# Editing a nanobody against a HAD family hydrolase

The site on this HAD family hydrolase posed a mixed chemical problem. A helix bearing glutamines and a tryptophan lay beside nonpolar strand residues and flexible-looking loops, so a nanobody (VHH) had to contend with greasy side chains, amides and backbone groups on one surface. All structures and binding effects here were computed, and none was measured by experiment.

Target sequence: MKTDPFDVHCIFRGIGRTGLVIFERDDVLLRRKTPLRDFTLGDVDRDFVKALKQLRDANLRFGFLSDQRGMDAGSHGVSEFVALTRALDDLLRIDGAMPDFWLGWASPASKIEVHPRDITAPKPEVAAITQAKQWYGVANPEAVFVGHSSEGLEAASRSDIHAIRYPGLLHRKYPSTAITDAQRLSDVIGRVLGLDQRRTNY

Starting binder: QVQLVESGGGLVQPRGSLRLSCAASGFTSSIFFMSWYRQAPGKEREMVSTIQTDSDETNYSDSVKGRFTISRDNAKNTVYLHMNSLKPEDTAVYYCNAAAGFYQPWGQGTQVTVSS

Structure prediction before any mutation:
């Protein structure tokens, strides 16, 4: 019997009706990684929230992945995830941008690894993308990952779903699908999910 | 040890009803959601319905909305699929799946056959 090496927590809803947009929470919705005790509404990127409102208007499903490892550590990562998620839900609900889901994971910090030989388990980002797709019954072409971390972008590639680097600084070596302007985000997502083959990043 | 045991499958006439059960045992991690999938001959396994264990939020594939209902027995770690208005297209092996963290075991499946 294998045990899960991650402490995983999720909230799933049925607000949107089509597609699936999988965002990173940190450095996308939140301007910085902030412990719950220091969280303020100023940590939320308001231009990004406007993009979320546009996705809601388009009836798209969207939600957030969060890696809770290394934040206020300990067995209480669940409590911090729940509390932060509730605060964000309250803000986003008021702005008409309530997400369909939140999915977070932390190391089980209160327990020594009981099954260390399960090293071949999928990276948590791949597993999280898989779970979101499973919950909503969404095929790969109907899903898009939006974030900037190497781990998340690699997971999207391994999951064979669309990916958009955001916020992304353009590099000459990696120019396509990178966006720095939240105002373009909804249009680019729509093109990606509508099978638009044209380059969308300038 | 972890087990998911499906039951309740069988042969049924079109427009008939069945109730599938999936009993979960042996889990040491919290189960966050339980799902029913199905696989018809020659087709890929597809999501039918899913339920979140703490909120009872549900989701359904478009092909079963309005006909199937997923529910849960809070006391027994058991999930049900109430299948009404059955069609020949619903003929498949139905599998239970549980998400306990990132560990997602499958049951062995139960056959549902809708004759026509």
């Amino acid at each position: 019997m294998k045990t899960d090496p991650f402490d995983v927590h999720c909230i799933f809803r049925g607000i949107g009706r089509t597609g699936l947009v999988i965002f990173e929470r940190d450095d996308v919705l939140l301007r910085r990684k902030t412990p719950l005790r220091d969280f303020t509404l100023g940590d939320v990127d308001r231009d990004f929230v406007k993009a979320l409102k546009q996705l809601r208007d388009a009836n798209l499903r969207f939600g957030f992945l969060s890696d809770q490892r290394g934040m206020d550590a300990g067995s209480h990562g669940v409590s911090e995830f729940v509390a932060l998620t509730r605060a964000l839900d309250d803000l986003l609900r008021i702005d008409g941008a309530m997400p369909d889901f939140w999915l977070g994971w932390a190391s089980p910090a209160s327990k020594i690894e009981v099954h260390p030989r399960d090293i071949t388990a999928p990276k948590p980002e791949v597993a999280a993308i898989t779970q979101a797709k499973q919950w909503y019954g969404v095929a790969n072409p109907e899903a898009v990952f939006v974030g900037h971390s190497s781990e998340g972008l690699e997971a999207a590639s391994r999951s064979d779903i669309h990916a958009i680097r955001y916020p992304g600084l353009l590099h000459r070596k990696y120019p396509s699908t990178a966006i720095t302007d939240a105002q373009r985000l909804s249009d680019v997502i729509g093109r990606v999910l509508g099978l638009d083959q044209r380059r969308t990043n300038y | 040890q972890v087990q998911l045991v499906e039951s309740g499958g069988g042969l049924v006439q079109p427009r008939g009803s069945l109730r599938l059960s999936c009993a979960a045992s042996g889990f040491t991690s919290s189960i966050f959601f339980m799902s029913w999938y199905r696989q018809a001959p020659g087709k890929e396994r597809e999501m039918v319905s899913t339920i979140q264990t703490d909120s009872d939020e549900t989701n359904y594939s478009d092909s079963v909305k309005g006909r199937f209902t997923i529910s849960r027995d809070n006391a027994k770690n058991t999930v049900y699929l109430h299948m009404n208005s059955l069609k020949p297209e619903d003929t498949a092996v139905y599998y239970c799946n549980a998400a306990a963290g990132f560990y997602q075991p499958w049951g062995q499946g139960t056959q549902v056959t809708v004759s026509s």

Residues are numbered sequentially along each chain, with no antibody numbering scheme. Each mutant was made from, and compared with, the best design so far, called the template.

## F102D

Binder F102, in CDR3, nestled among target F6, V8, L103, W105, P124, A127, A128 and Q131, and its backbone hydrogen-bonded to target D4. Predicted affinity following F102D turned out far lower, and the model could not place the binder reliably. A carboxylate was probably costly to bury in this largely nonpolar pocket, close to an acidic target residue.

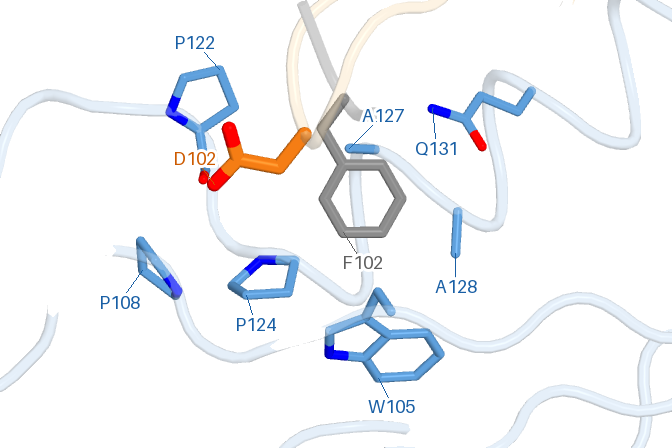
F102D beside target W105, P124, A127 and Q131, with the old side chain gray, the new one orange and target residues blue. In every panel, a dashed line is a polar contact in that particular model; the text goes by what most predictions agree on, which may be fewer bonds.

## G101E

Binder G101, also in CDR3, made a backbone hydrogen bond to target Q131. The G101E mutant was expected to bind much less avidly than the template, and no dependable binding mode emerged. Glycine may have allowed a close approach or a loop conformation that glutamate could not match.

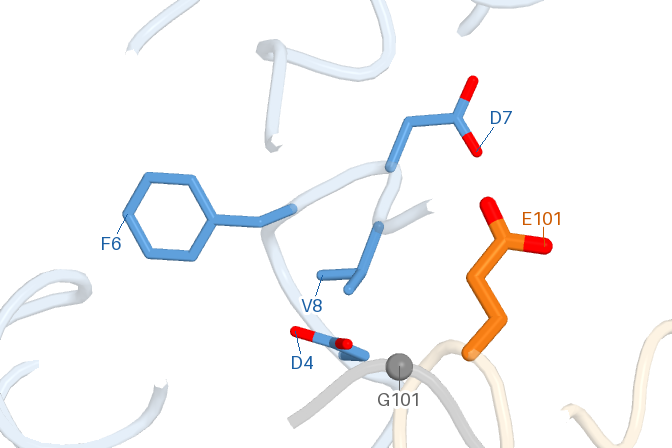
G101E with target D4, F6, D7 and V8.

## T50L

Binder T50, in CDR2, rested against target W135. The T50L mutant looked like a far worse binder in the predictions, which left its placement uncertain. Although leucine often suits an aromatic neighbor, its extra length may have crowded the tryptophan.

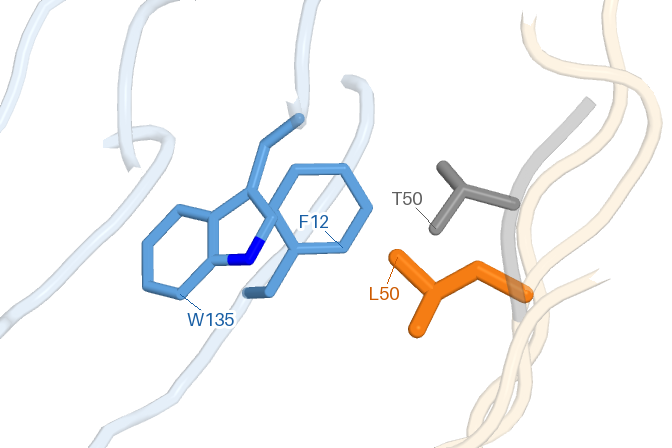
T50L with target F12 and W135.

## F33I

Binder F33, in CDR1, bridged target F12 on the strand and Q131 and W135 on the helix. With F33I in place, the binder was predicted to hold the target far more loosely, in no well-defined orientation. Isoleucine kept the hydrophobicity, so the loss suggested a need for the reach and flat face of the ring.

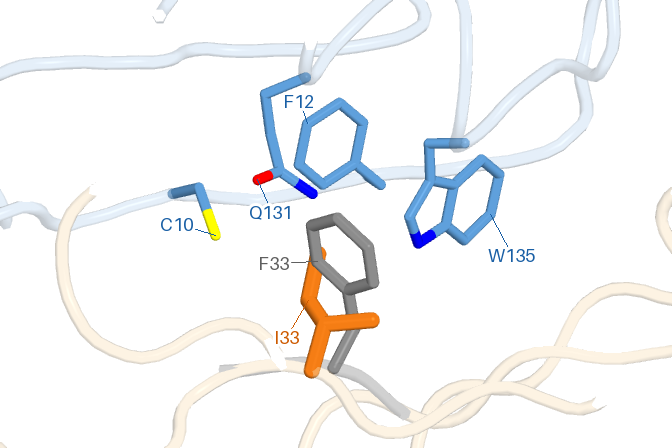
F33I with target C10, F12, Q131 and W135.

## I51P + Q52L + N59T + F102A

In the binder's CDR2, I51 grazed target W135, Q52 lay against W135 and hydrogen-bonded to the backbone of target F12, and N59 bonded to the W135 backbone. Binder F102 filled the nonpolar pocket. Computed affinity following these edits turned out far lower, with no trustworthy complex. Proline could have distorted the binder's strand, and two hydrogen-bonding amides had been replaced, but no one edit could be blamed.

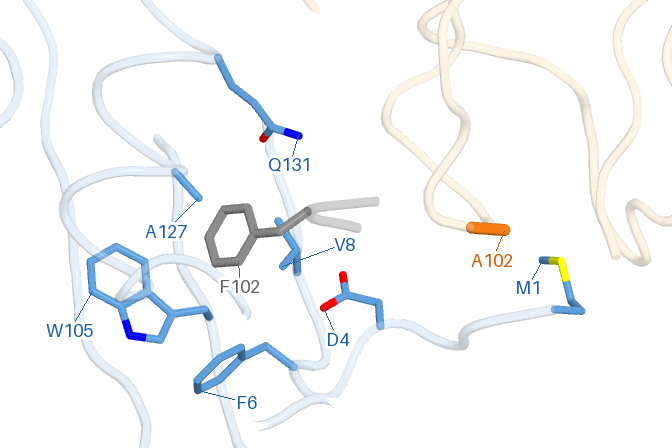
F102A, one edit of this mutant, with target D4, F6, V8 and Q131.

## N59D

Binder N59 hydrogen-bonded to the backbone of target W135. The N59D mutant was predicted to bind far less avidly than the template, and its position on the target was unresolved. Aspartate has nearly the shape of asparagine but cannot donate a hydrogen bond. If the partner was the backbone carbonyl, the edit would have replaced a bond with a repulsion.

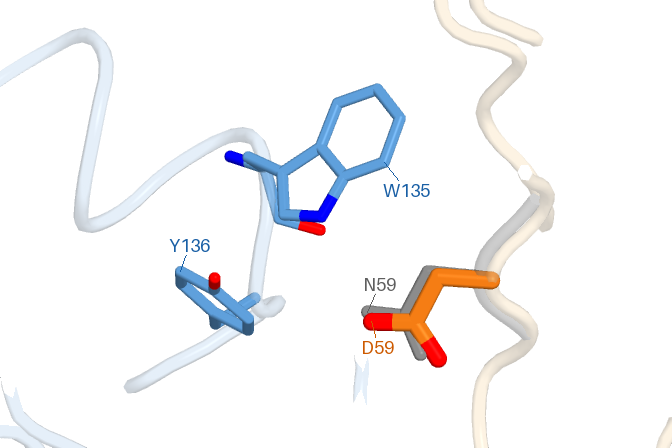
N59D with target W135 and Y136.

## F32Y + F33Y + N59S + F102S

Binder F32, in CDR1, covered target V8 and C10, while binder F33 spanned target F12, Q131 and W135. Binder N59 held the target W135 backbone, and binder F102 occupied the pocket. In the model this mutant looked like a much worse binder and found no convincing fit. Serine may have been too short at 59, or a hydroxyl unwelcome at 33, but the effects could not be separated.

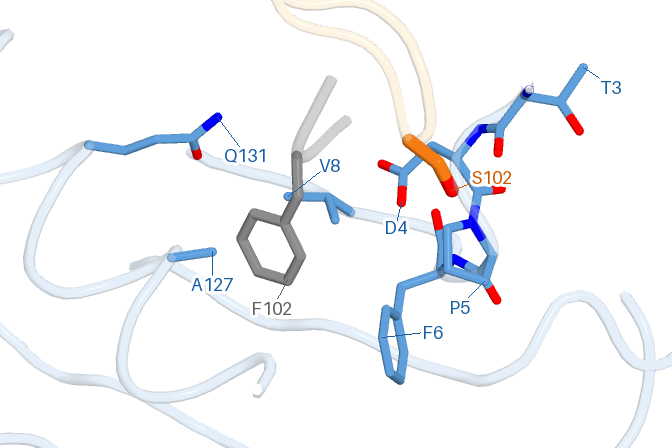
F102S, one edit of this mutant, with target D4, F6, V8 and Q131.

## F32Y + D54S + E57V + F102G

Binder F32 lay on target V8 and C10, and binder F102 sat in the pocket. In CDR2, D54 had no lasting target contact and E57 only brushed target F12 and W135. With these edits, the binder was predicted to bind more tightly, and the mutant became the template.

Binder Y32 lay on target V8 and hydrogen-bonded to its backbone, and binder V57 packed against target W135. Binder S54 remained free, while G102 merely skimmed target F6, A127 and Q131. Elsewhere in the binder, F33 gained contact with target Q134, Y37 bonded to that residue's backbone, and Q52 switched its backbone partner from target F12 to C10. Binder Q104 lost its hydrogen bonds to target Q131 and Q134. This mutant alone could not assign credit, but it showed that the pocket could be left largely empty.

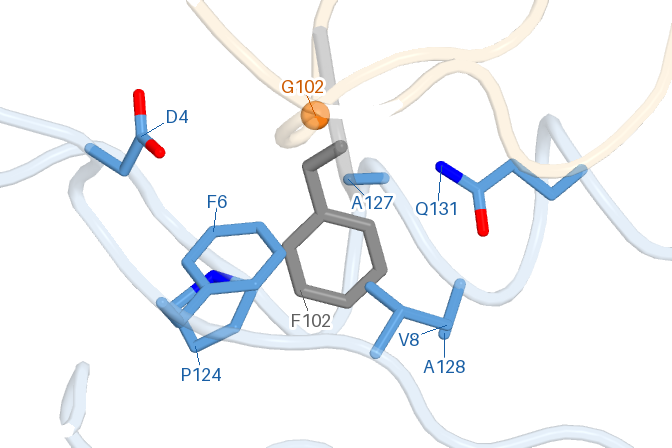
F102G, one edit of this mutant, with target F6, V8, A127 and Q131.

## Y32N

Binder Y32 touched target V8 and bonded to its backbone. Predicted affinity following Y32N turned out higher, and the edit was carried into the template. N32 kept the backbone bond, packed against target C10 and added a hydrogen bond to target Q131. A compact amide, able both to donate and to accept, apparently linked strand and helix better than tyrosine had.

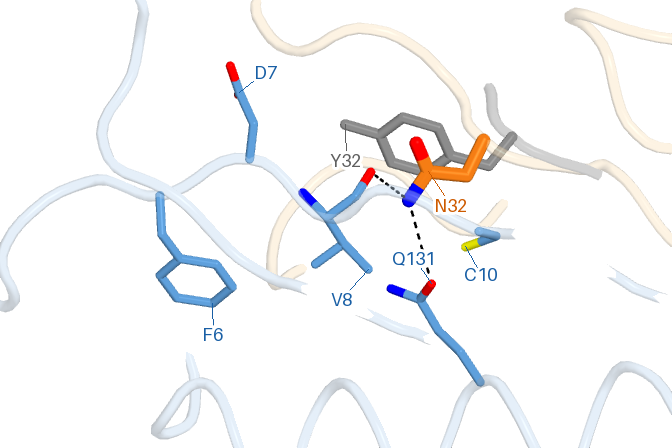
Y32N with target V8, C10 and Q131.

## G102F

Binder G102 had only glancing contact with target F6, P122 and A127. The G102F mutant was expected to bind about as avidly as the template, which was retained.

The ring refilled the pocket, the backbone bond to target D4 returned, and the binder shifted. Binder Q52 regained its bond to the target F12 backbone, and binder Q104 its bond to target Q131. In exchange, binder N32 lost its bond to Q131, and binder F33 and Y37 lost their packing and backbone bond, respectively, at target Q134. The gains and losses seemed to cancel.

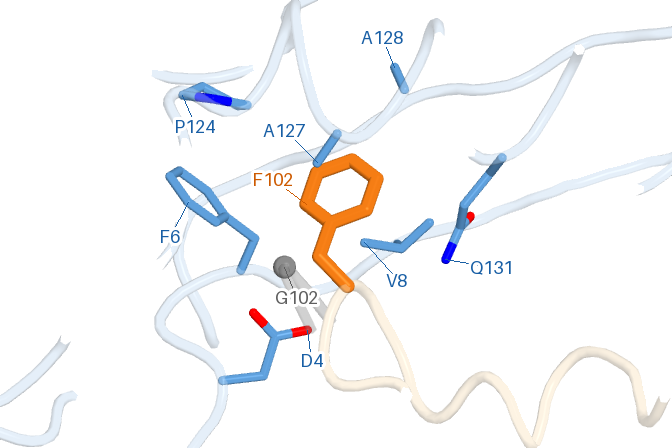
G102F with target F6, V8, P124, A127 and Q131.

## V57E

Binder V57 leaned on target W135. The V57E mutant looked like a worse binder than the template in the predictions, so valine stayed. Glutamate still packed against W135, and the contacts alone did not explain the drop. A nonpolar side chain plausibly suited the indole better than a charged one, suggesting that E57V had contributed to the earlier gain.

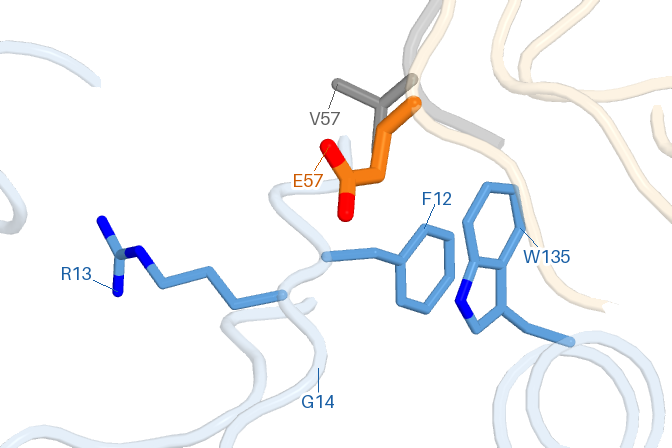
V57E with target F12, R13, G14 and W135.

## G102A

Binder G102 sat at the fringe of target F6, P122 and A127. With G102A in place, the binder was predicted to bind much as before, and the template kept glycine. A102 contacted target P5, F6 and P122, with a backbone bond to target D4. Binder T28 also reached target M1, and binder S29 touched and hydrogen-bonded to D4. These additions brought no clear benefit, perhaps because the target's N-terminus was too mobile to provide an anchor.

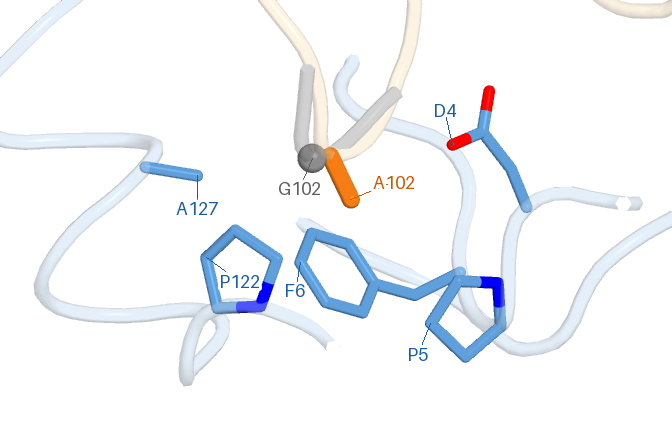
G102A with target D4, P5, F6 and P122.

## Q52W

Binder Q52 hydrogen-bonded to the backbone of target C10 and lay against target W135. Computed affinity following Q52W turned out far lower. The binder took up a different pose, with W52 against target L153, A156, S157 and A163 and bonded to the backbone of target I161. The indole was probably too bulky for the space that glutamine had occupied.

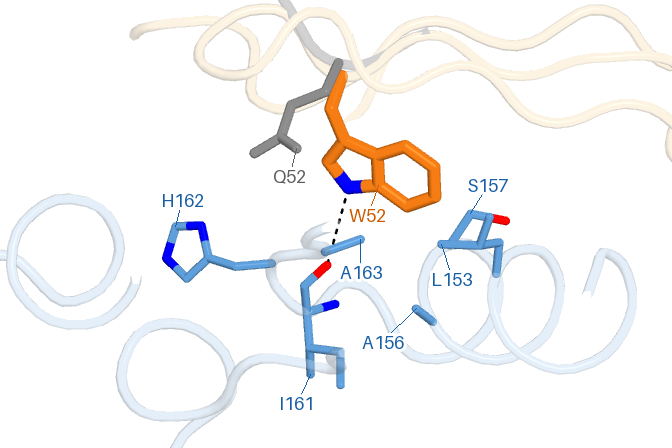
Q52W with target L153, A156, S157, I161 and A163.

## Q104E

Binder Q104, in CDR3, rested on target T130 and Q134. The Q104E mutant was predicted to bind about as avidly as the template and was not carried forward. E104 kept those contacts and also touched and hydrogen-bonded to target Q131. The new bond may have only offset the cost of drawing a carboxylate partly out of water.

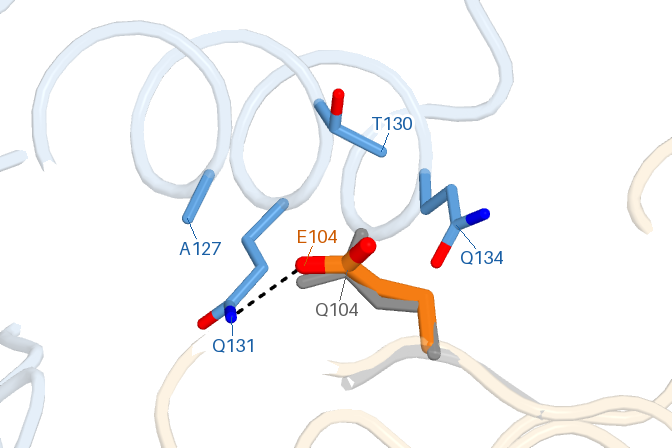
Q104E with target T130, Q131 and Q134.

## G101E

Binder G101 still made its backbone bond to target Q131, now with G102 beside it. The G101E mutant again looked like a far worse binder in the model, with no reliable placement. Removing the neighboring ring had evidently not made glutamate acceptable. Crowding, backbone strain or repulsion from nearby target D7 could each have been responsible.

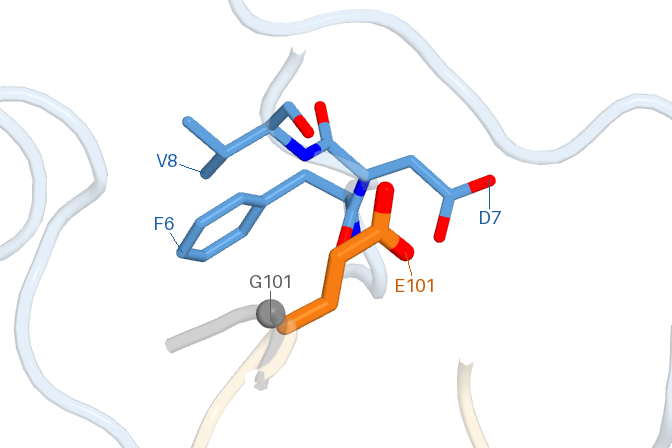
G101E with target F6, D7 and V8.

## The resulting design

The best design was the template produced by Y32N, which differed from the start by F32N + D54S + E57V + F102G. It had a confidently modelled interface and was predicted to bind far better than the starting binder.

Final binder: QVQLVESGGGLVQPRGSLRLSCAASGFTSSINFMSWYRQAPGKEREMVSTIQTSSDVTNYSDSVKGRFTISRDNAKNTVYLHMNSLKPEDTAVYYCNAAAGGYQPWGQGTQVTVSS

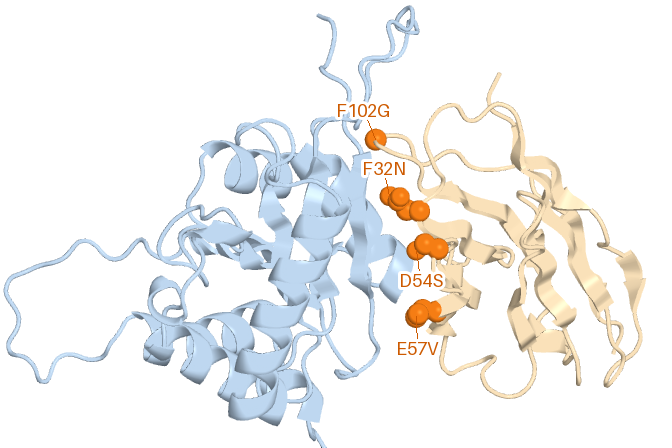
The whole final complex, with the target pale blue, the binder pale orange and side chains that differ from the start as orange spheres.

## What this target wanted from a binder

The predictions favored close packing around target W135, using the binder's aromatic F33, small T50, slender Q52 and nonpolar V57. They also favored neutral amides at binder 32, 52 and 59, bonded to the backbones of target V8, C10 and W135, respectively. Target Q131 was held by binder N32 and the backbone of G101. Binder Y37, M47, A99 and Y103 completed the interface but were never varied.

The predictions disfavored acidic side chains at binder 57, 59, 101 and 102, leucine at 50, tryptophan at 52 and isoleucine at 33. Binder 104 accepted glutamine or glutamate, and 102 accepted glycine, alanine or phenylalanine in the final background, so added contacts there did not by themselves improve predicted binding.